# Designing a minibinder for a bacterial PA14 domain

The site on this bacterial PA14 domain-containing protein poses a mixed chemical problem. Its strands, loops and short helical stretch place greasy side chains among charged ones and polar backbone groups. A binder has to cover the greasy parts while replacing the hydrogen bonds that displaced water would have made.

Target sequence: MIEWFALDLKGFFSLPADVVPGDYQFAFASDDGAILDLDGKTVLNHDGHHHTTWKCASQPVSLKAGDKLPMRIRYFQGPRVEIALQLFWRSWSQKSKPCDGSSKAQFEIVPAEAFSH

Starting binder, 92 residues: QDDRFRNNFFSVEADTPEAIASLLGDLLKAAIEDMGFDLDIDIVLISSEEDGNRVRARIKITIDGEEYDGTAHFNRLKSGRYASQLAIKFDN

Modelled complex:
């Protein structure tokens, strides 16, 4: 059965062509812990042993067309009841909205084309 | 270096919820193979419901011939395609 494993994902983050450049707030929904580094700096630290909970970045990430930022995601999973590693984003202008998966929060999943090796 | 792995074992995209479910099986298998596990994982969509851009899917997960029921959560993109990362919960 699948449990007690860890991922260390290294690659690049690029703004998709149809996404407006600007300041963005990243968030994790993870069970168990997840850590995001962009351009060598920790943007999100949702580390720890927990059920699926949300963590929103306290600082914006400025994204512009043509950027290819080094990215590292570290994830660990203990018990196999739930596996959750989801990276969301929204415009930084929305930072005061709820930090959760509700429709009021208006987080969107980061699309696959933003990630590369 | 295989260009097919633009969607590495972190994220997948597809045109239908059925395809997302199948790719989630591949995604999970690829992720645990790096850890030294050698498990056959297959995921099949049972049903799905959409609420805005969020999709809640009932799935059947088969691991080395043993079947489990569960739930997957993924999203509809503005393009109309679907995107998923790892979000799977087993019923038992």
């Amino acid at each position: 059965m699948i449990e007690w494993f860890a991922l260390d994902l290294k690659g690049f983050f690029s703004l998709p062509a149809d996404v407006v450049p600007g300041d963005y707030q990243f968030a994790f929904a993870s069970d168990d812990g997840a850590i995001l580094d962009l351009d060598g700096k920790t943007v999100l630290n949702h580390d720890g042993h927990h059920h699926t909970t949300w963590k929103c970045a306290s600082q914006p990430v400025s994204l512009k067309a043509g950027d290819k930022l080094p990215m590292r995601i570290r994830y660990f999973q203990g018990p196999r009841v739930e596996i959750a590693l989801q990276l969301f984003w929204r415009s930084w202008s929305q930072k005061s909205k709820p930090c959760d998966g509700s429709s009021k929060a208006q987080f969107e999943i980061v699309p696959a084309e933003a990630f590369s090796h | 270096q295989d260009d097919r792995f633009r969607n590495n074992f972190f994220s997948v995209e597809a045109d239908t919820p059925e395809a997302i479910a199948s790719l989630l099986g591949d995604l999970l298998k690829a992720a645990i193979e790096d850890m030294g596990f050698d498990l056959d994982i297959d995921i099949v969509l049972i049903s799905s419901e959409e609420d805005g851009n969020r999709v809640r899917a009932r799935i059947k997960i088969t691991i080395d011939g043993e079947e489990y029921d569960g739930t997957a959560h993924f999203n509809r993109l503005k393009s109309g395609r679907y995107a998923s990362q790892l979000a799977i919960k087993f019923d038992n």

Every structure and outcome here is computed rather than measured, so a ranking is only a prediction of binding. Each trial makes substitutions in the binder and is compared with the working design, the highest ranked up to that point.

Trial 1. What does Q85I do in a binder loop? Result: the variant ranks lower. The original glutamine lies against target Q86, L87 and I109 and hydrogen bonds to the backbone of target L87 and V110. With isoleucine, the binder cannot be placed reliably. Losing the polar side chain is a plausible cause, but there are no dependable new contacts to check.

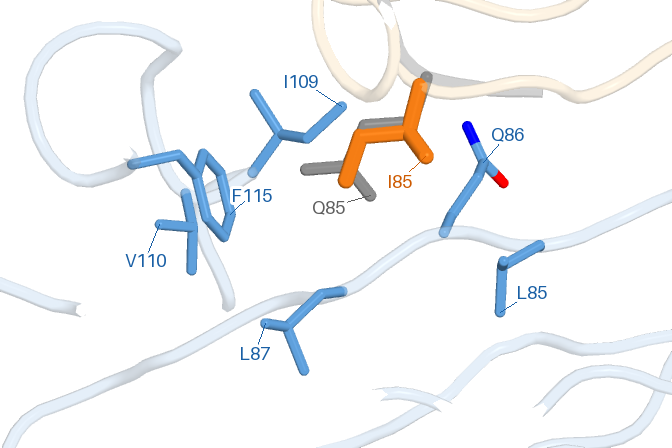
Q85I near target Q86, L87, I109 and V110, with the old side chain gray, the new one orange and target residues blue. The close-ups each come from a single predicted structure, whose polar contacts are dashed; only those that persist from model to model count as bonds in the text.

Trial 2. How do the loop substitutions F5Y and L39M fare? Result: the rank is about the same. Binder position 5 has no lasting hold on the target with either ring, and methionine gives up L39's glancing contact with target I2. Neither position seems to contribute much.

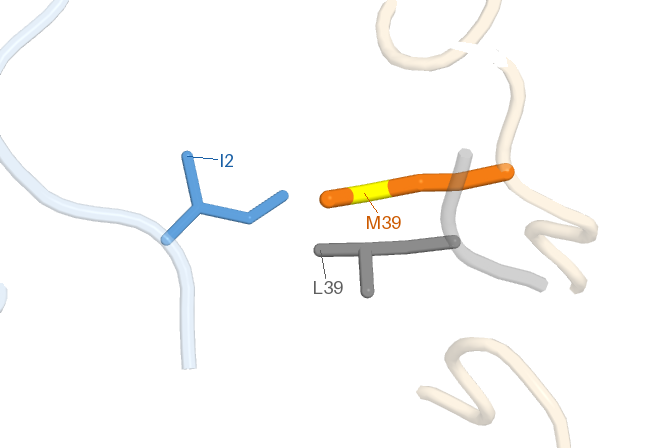
L39M beside target I2.

Trial 3. What about S11A in a loop, with A87F on strand 6? Result: the ranking hardly moves. Alanine meets target A112 and F115 just as serine does, so the hydroxyl looks dispensable. The new phenylalanine keeps the contact with target Q86 and reaches target A84, with no evident benefit.

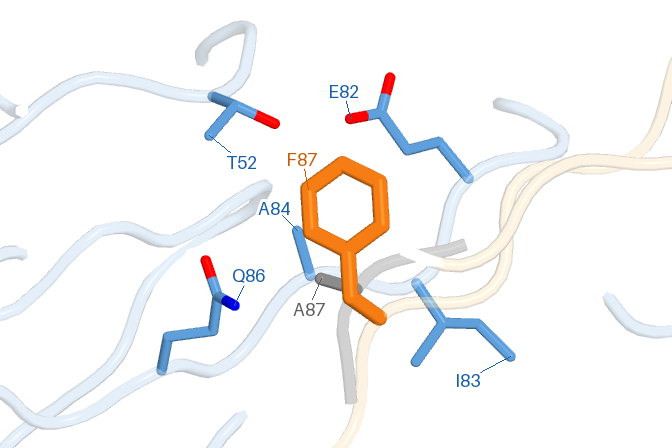
A87F with target E82, I83, A84 and Q86.

Trial 4. What happens with Q85H? Result: it ranks higher and becomes the working design. Histidine preserves glutamine's contacts, including the hydrogen bonds to the target backbone at L87 and V110, and also presses against target V110 and F115. The likely advantage is a flat ring that covers nonpolar surface while still donating hydrogen bonds, which isoleucine's side chain cannot do.

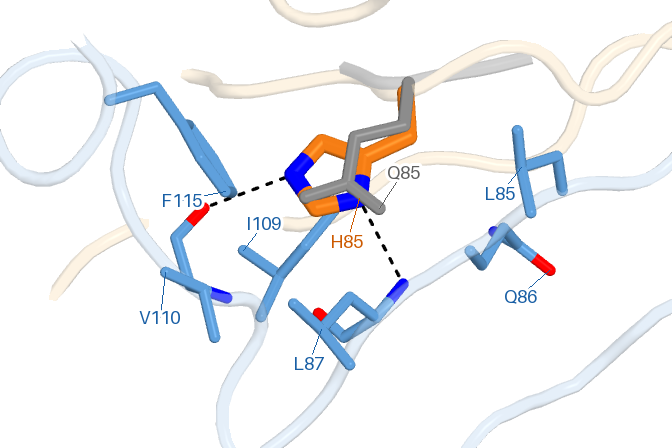
Q85H among target Q86, L87, I109, V110 and F115.

Trial 5. How does the binder take Y68W on strand 4 and I88T on strand 6? Result: the pair ranks lower. Tryptophan loses tyrosine's contact with target M1, while threonine keeps the backbone pairing with target I83. Binder L28 also parts from target I2. The bulkier ring or the more polar strand residue could be responsible, and the trial cannot separate them.

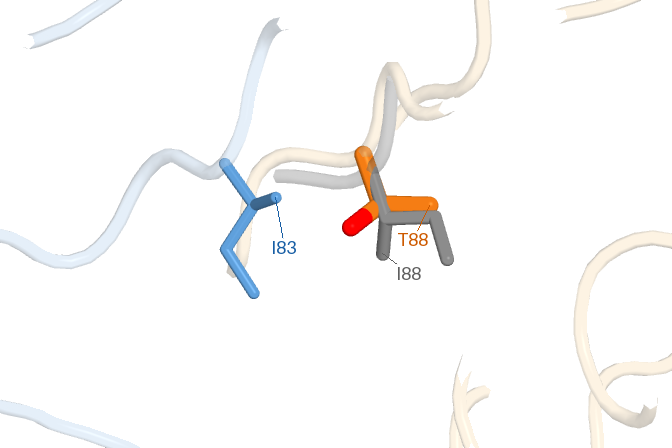
I88T next to target I83.

Trial 6. What follows from S11F in a loop and E13N on strand 1? Result: this design ranks far lower. Phenylalanine still meets target A112 and F115, but asparagine hydrogen bonds to target E113 in place of the A112 backbone. Binder F10 pulls away from target I73, L85 and L87. Since serine and alanine both fit at position 11, the large ring may be displacing the loop, though E13N could share the blame.

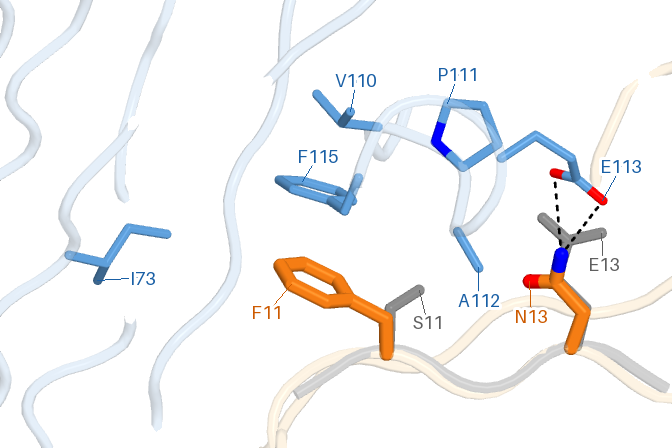
S11F and E13N with target I73, A112, E113 and F115.

Trial 7. What do the loop substitutions N7M and F10L bring? Result: there is little change in rank. Methionine drops asparagine's contact with target F115. Leucine retains target L9 but not I73, L85, L87 or F115, which phenylalanine reaches. New hydrogen bonds from binder N8 to the target backbone at A112 and F115 may offset those losses.

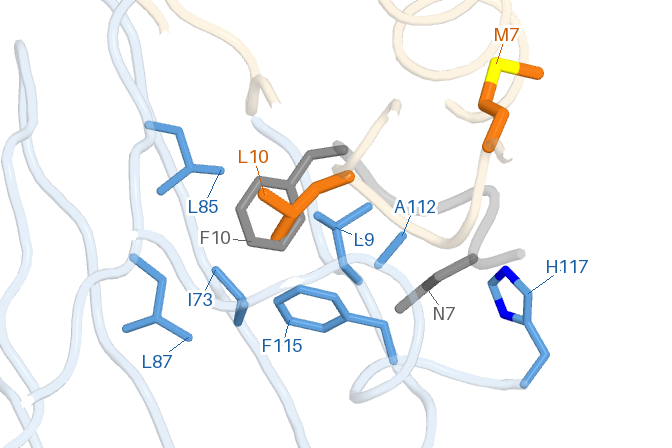
F10L and N7M with target L9, I73, L85, L87 and F115.

Trial 8. What is the effect of A83L on strand 5? Result: the variant ranks far lower. Alanine only grazes target I109, whereas leucine contacts target I109, P111 and A112. However, binder S11 loses target A112 and F115, and binder E13 loses its hydrogen bond to the A112 backbone. The larger side chain probably acts as a wedge, making contacts of its own at its neighbors' expense.

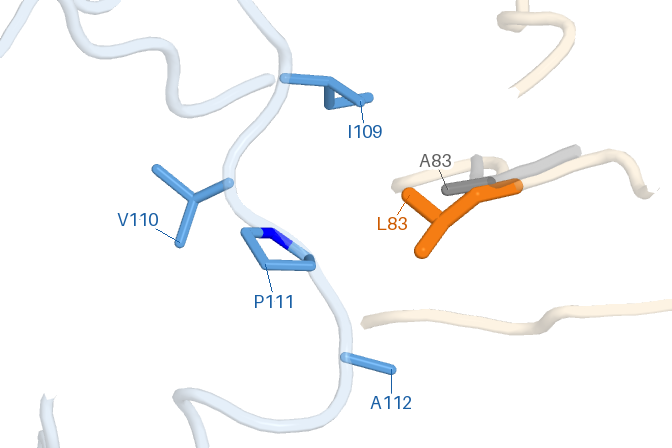
A83L beside target I109, V110, P111 and A112.

Trial 9. Does N7T in the binder's early loop make a difference? Result: it ranks about level. Like methionine, threonine lacks asparagine's contact with target F115, and binder F10 slips off target L87. Both contacts appear expendable.

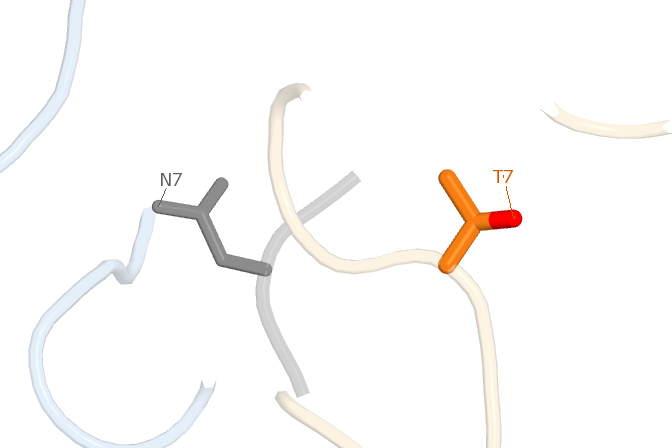
N7T, with the old binder overlaid on the new pose and no target residue near enough to draw.

Trial 10. How does F9Y in that loop combine with E13R? Result: together they rank lower. Tyrosine stays against target L9, K10 and M71, trades target G11 for F115, and hydrogen bonds to the target's K10 backbone. Arginine forms a salt bridge with target E113 but abandons target A112. That backbone hydrogen bond may matter more than matching charges, although the tyrosine's effect is not isolated.

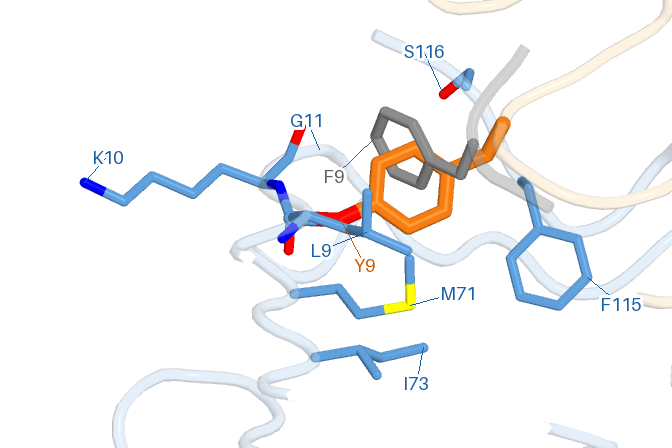
F9Y with target L9, K10, G11, M71 and F115.

Trial 11. What about D3I near the binder's N terminus, with I88L? Result: the pair ranks higher, and both substitutions enter the working design. Position 3 makes no persistent target contact before or after, and leucine keeps the backbone pairing with target I83. Elsewhere, binder N53 gains a hydrogen bond to the backbone of target F107. The contacts at the substituted positions do not explain the gain.

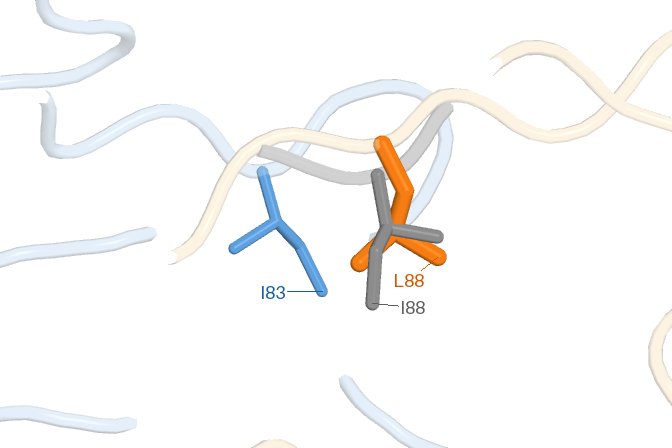
I88L alongside target I83.

Trial 12. How do E13D and F90L, on strands 1 and 6, compare? Result: the rank stays roughly where it is. Aspartate preserves both the contact with target A112 and the hydrogen bond to its backbone, so the shorter acid seems sufficient. Leucine loses the backbone pairing with target V81 and only skims target V81 and M1, at no clear cost.

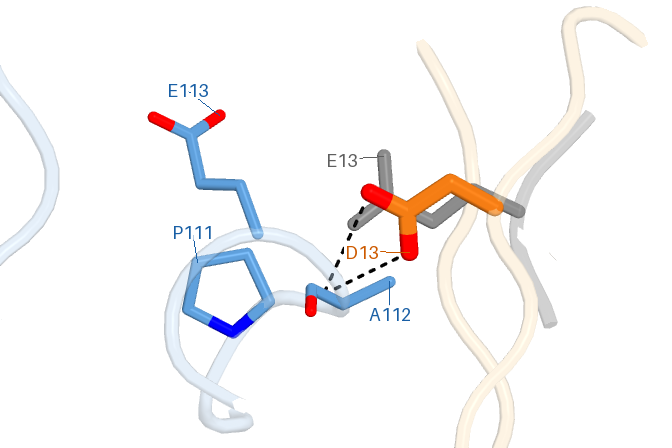
E13D near target P111, A112 and E113.

Trial 13. What does F37R do in a binder loop? Result: it ranks much the same. Phenylalanine has no regular target partner, and arginine merely brushes target M1, I2 and E3. No salt bridge appears despite the nearby acid, suggesting a peripheral position.

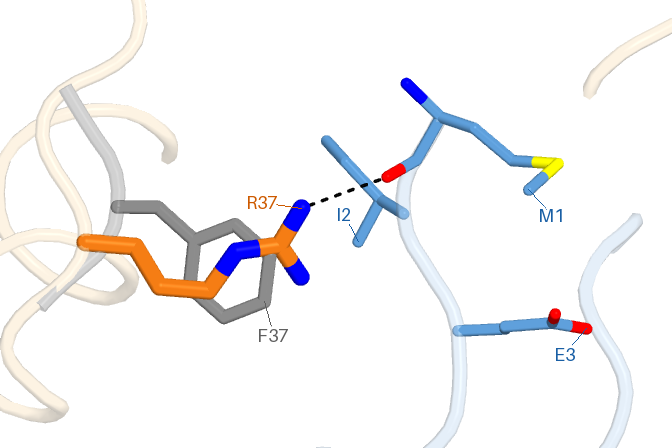
F37R near target M1, I2 and E3.

Trial 14. What comes of Y68L with K89I on strand 6? Result: the design ranks neither clearly higher nor lower. Binder position 68 is by now off the target with either residue. Isoleucine keeps lysine's contact with target E82 and loses target V81. Lysine has no modelled salt bridge here, which may be why its charge can go.

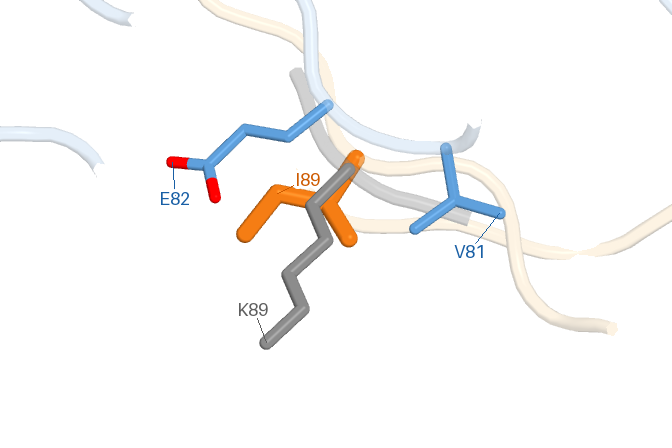
K89I with target V81 and E82.

Trial 15. How does R54F on strand 3 fare with A87S? Result: this combination ranks higher, and the working design takes both substitutions. Arginine touches target G101 and hydrogen bonds to its backbone. Phenylalanine gives up that bond but stays by G101 and reaches the target's aromatic W54 and F88. Serine leaves target Q86 and just grazes target I83. Burying ring against ring is the likelier source of the gain, but neither substitution is tested alone.

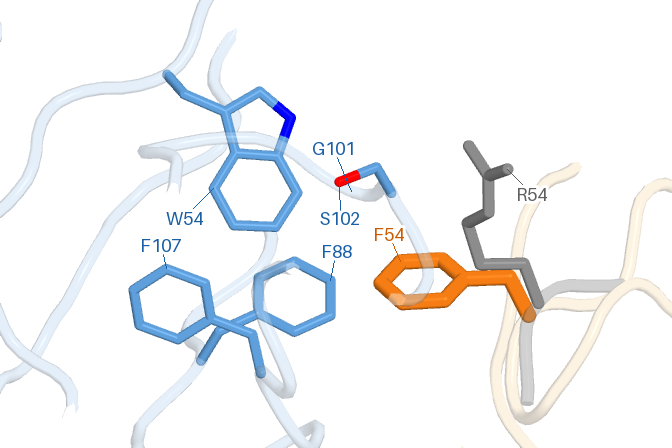
R54F with target W54, F88, G101 and F107.

Trial 16. What happens with M35L in helix 1 and F90V? Result: the ranking is essentially unchanged. Methionine spans target F5, A6 and L7, while leucine reaches only F5. Valine keeps the contact with target V81 and restores backbone pairing there, perhaps balancing the loss.

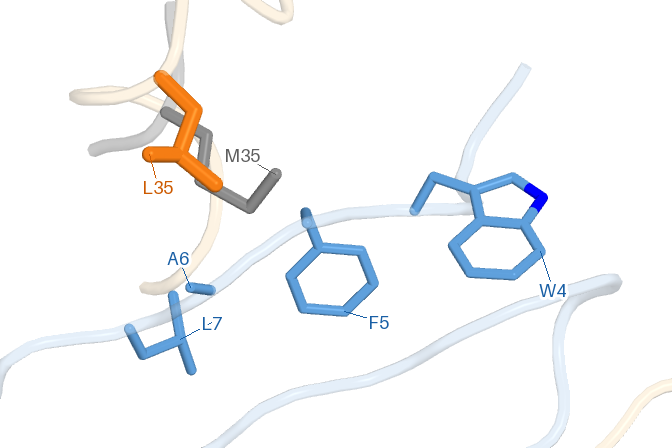
M35L beside target W4, F5, A6 and L7.

The best design overall comes from trial 15 and carries D3I, R54F, Q85H, A87S and I88L. It ranks far higher than the start, and its interface is predicted with confidence.

Final binder: QDIRFRNNFFSVEADTPEAIASLLGDLLKAAIEDMGFDLDIDIVLISSEEDGNFVRARIKITIDGEEYDGTAHFNRLKSGRYASHLSLKFDN

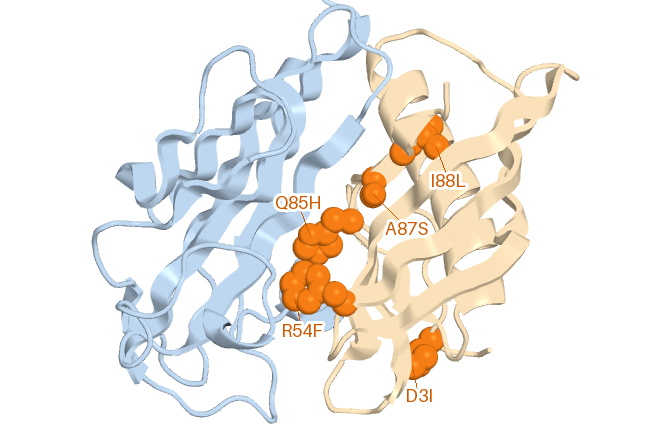
The whole final complex, with the target pale blue, the binder pale orange and side chains that differ from the start as orange spheres.

What does this target want from a binder? The predictions favor backbone pairing of binder L86 and L88 with target L85 and I83, next to a side chain at binder position 85 that can hydrogen bond to the target's L87 and V110 backbone. Histidine does best of those tried, and it is the only gain traced to a single substitution. The higher ranked combinations also include leucine at binder position 88 and phenylalanine at 54, facing target W54 and F88.

Nonpolar side chains cover much of the rest: binder F9 and F10 lie around target L9 and F115, and binder A31, I32 and M35 follow target F5 to L7, though leucine is tolerated at 10 and 35 in the pairs tried. Near target A112, the predictions favor small residues at binder positions 11 and 83 and an acid at 13 that bonds to the target backbone.

They argue against isoleucine at binder position 85 and leucine at 83 and, less certainly, against a large ring at 11, the Y68W and I88T pair, or trading the hydrogen bond to target A112 for an interaction with target E113.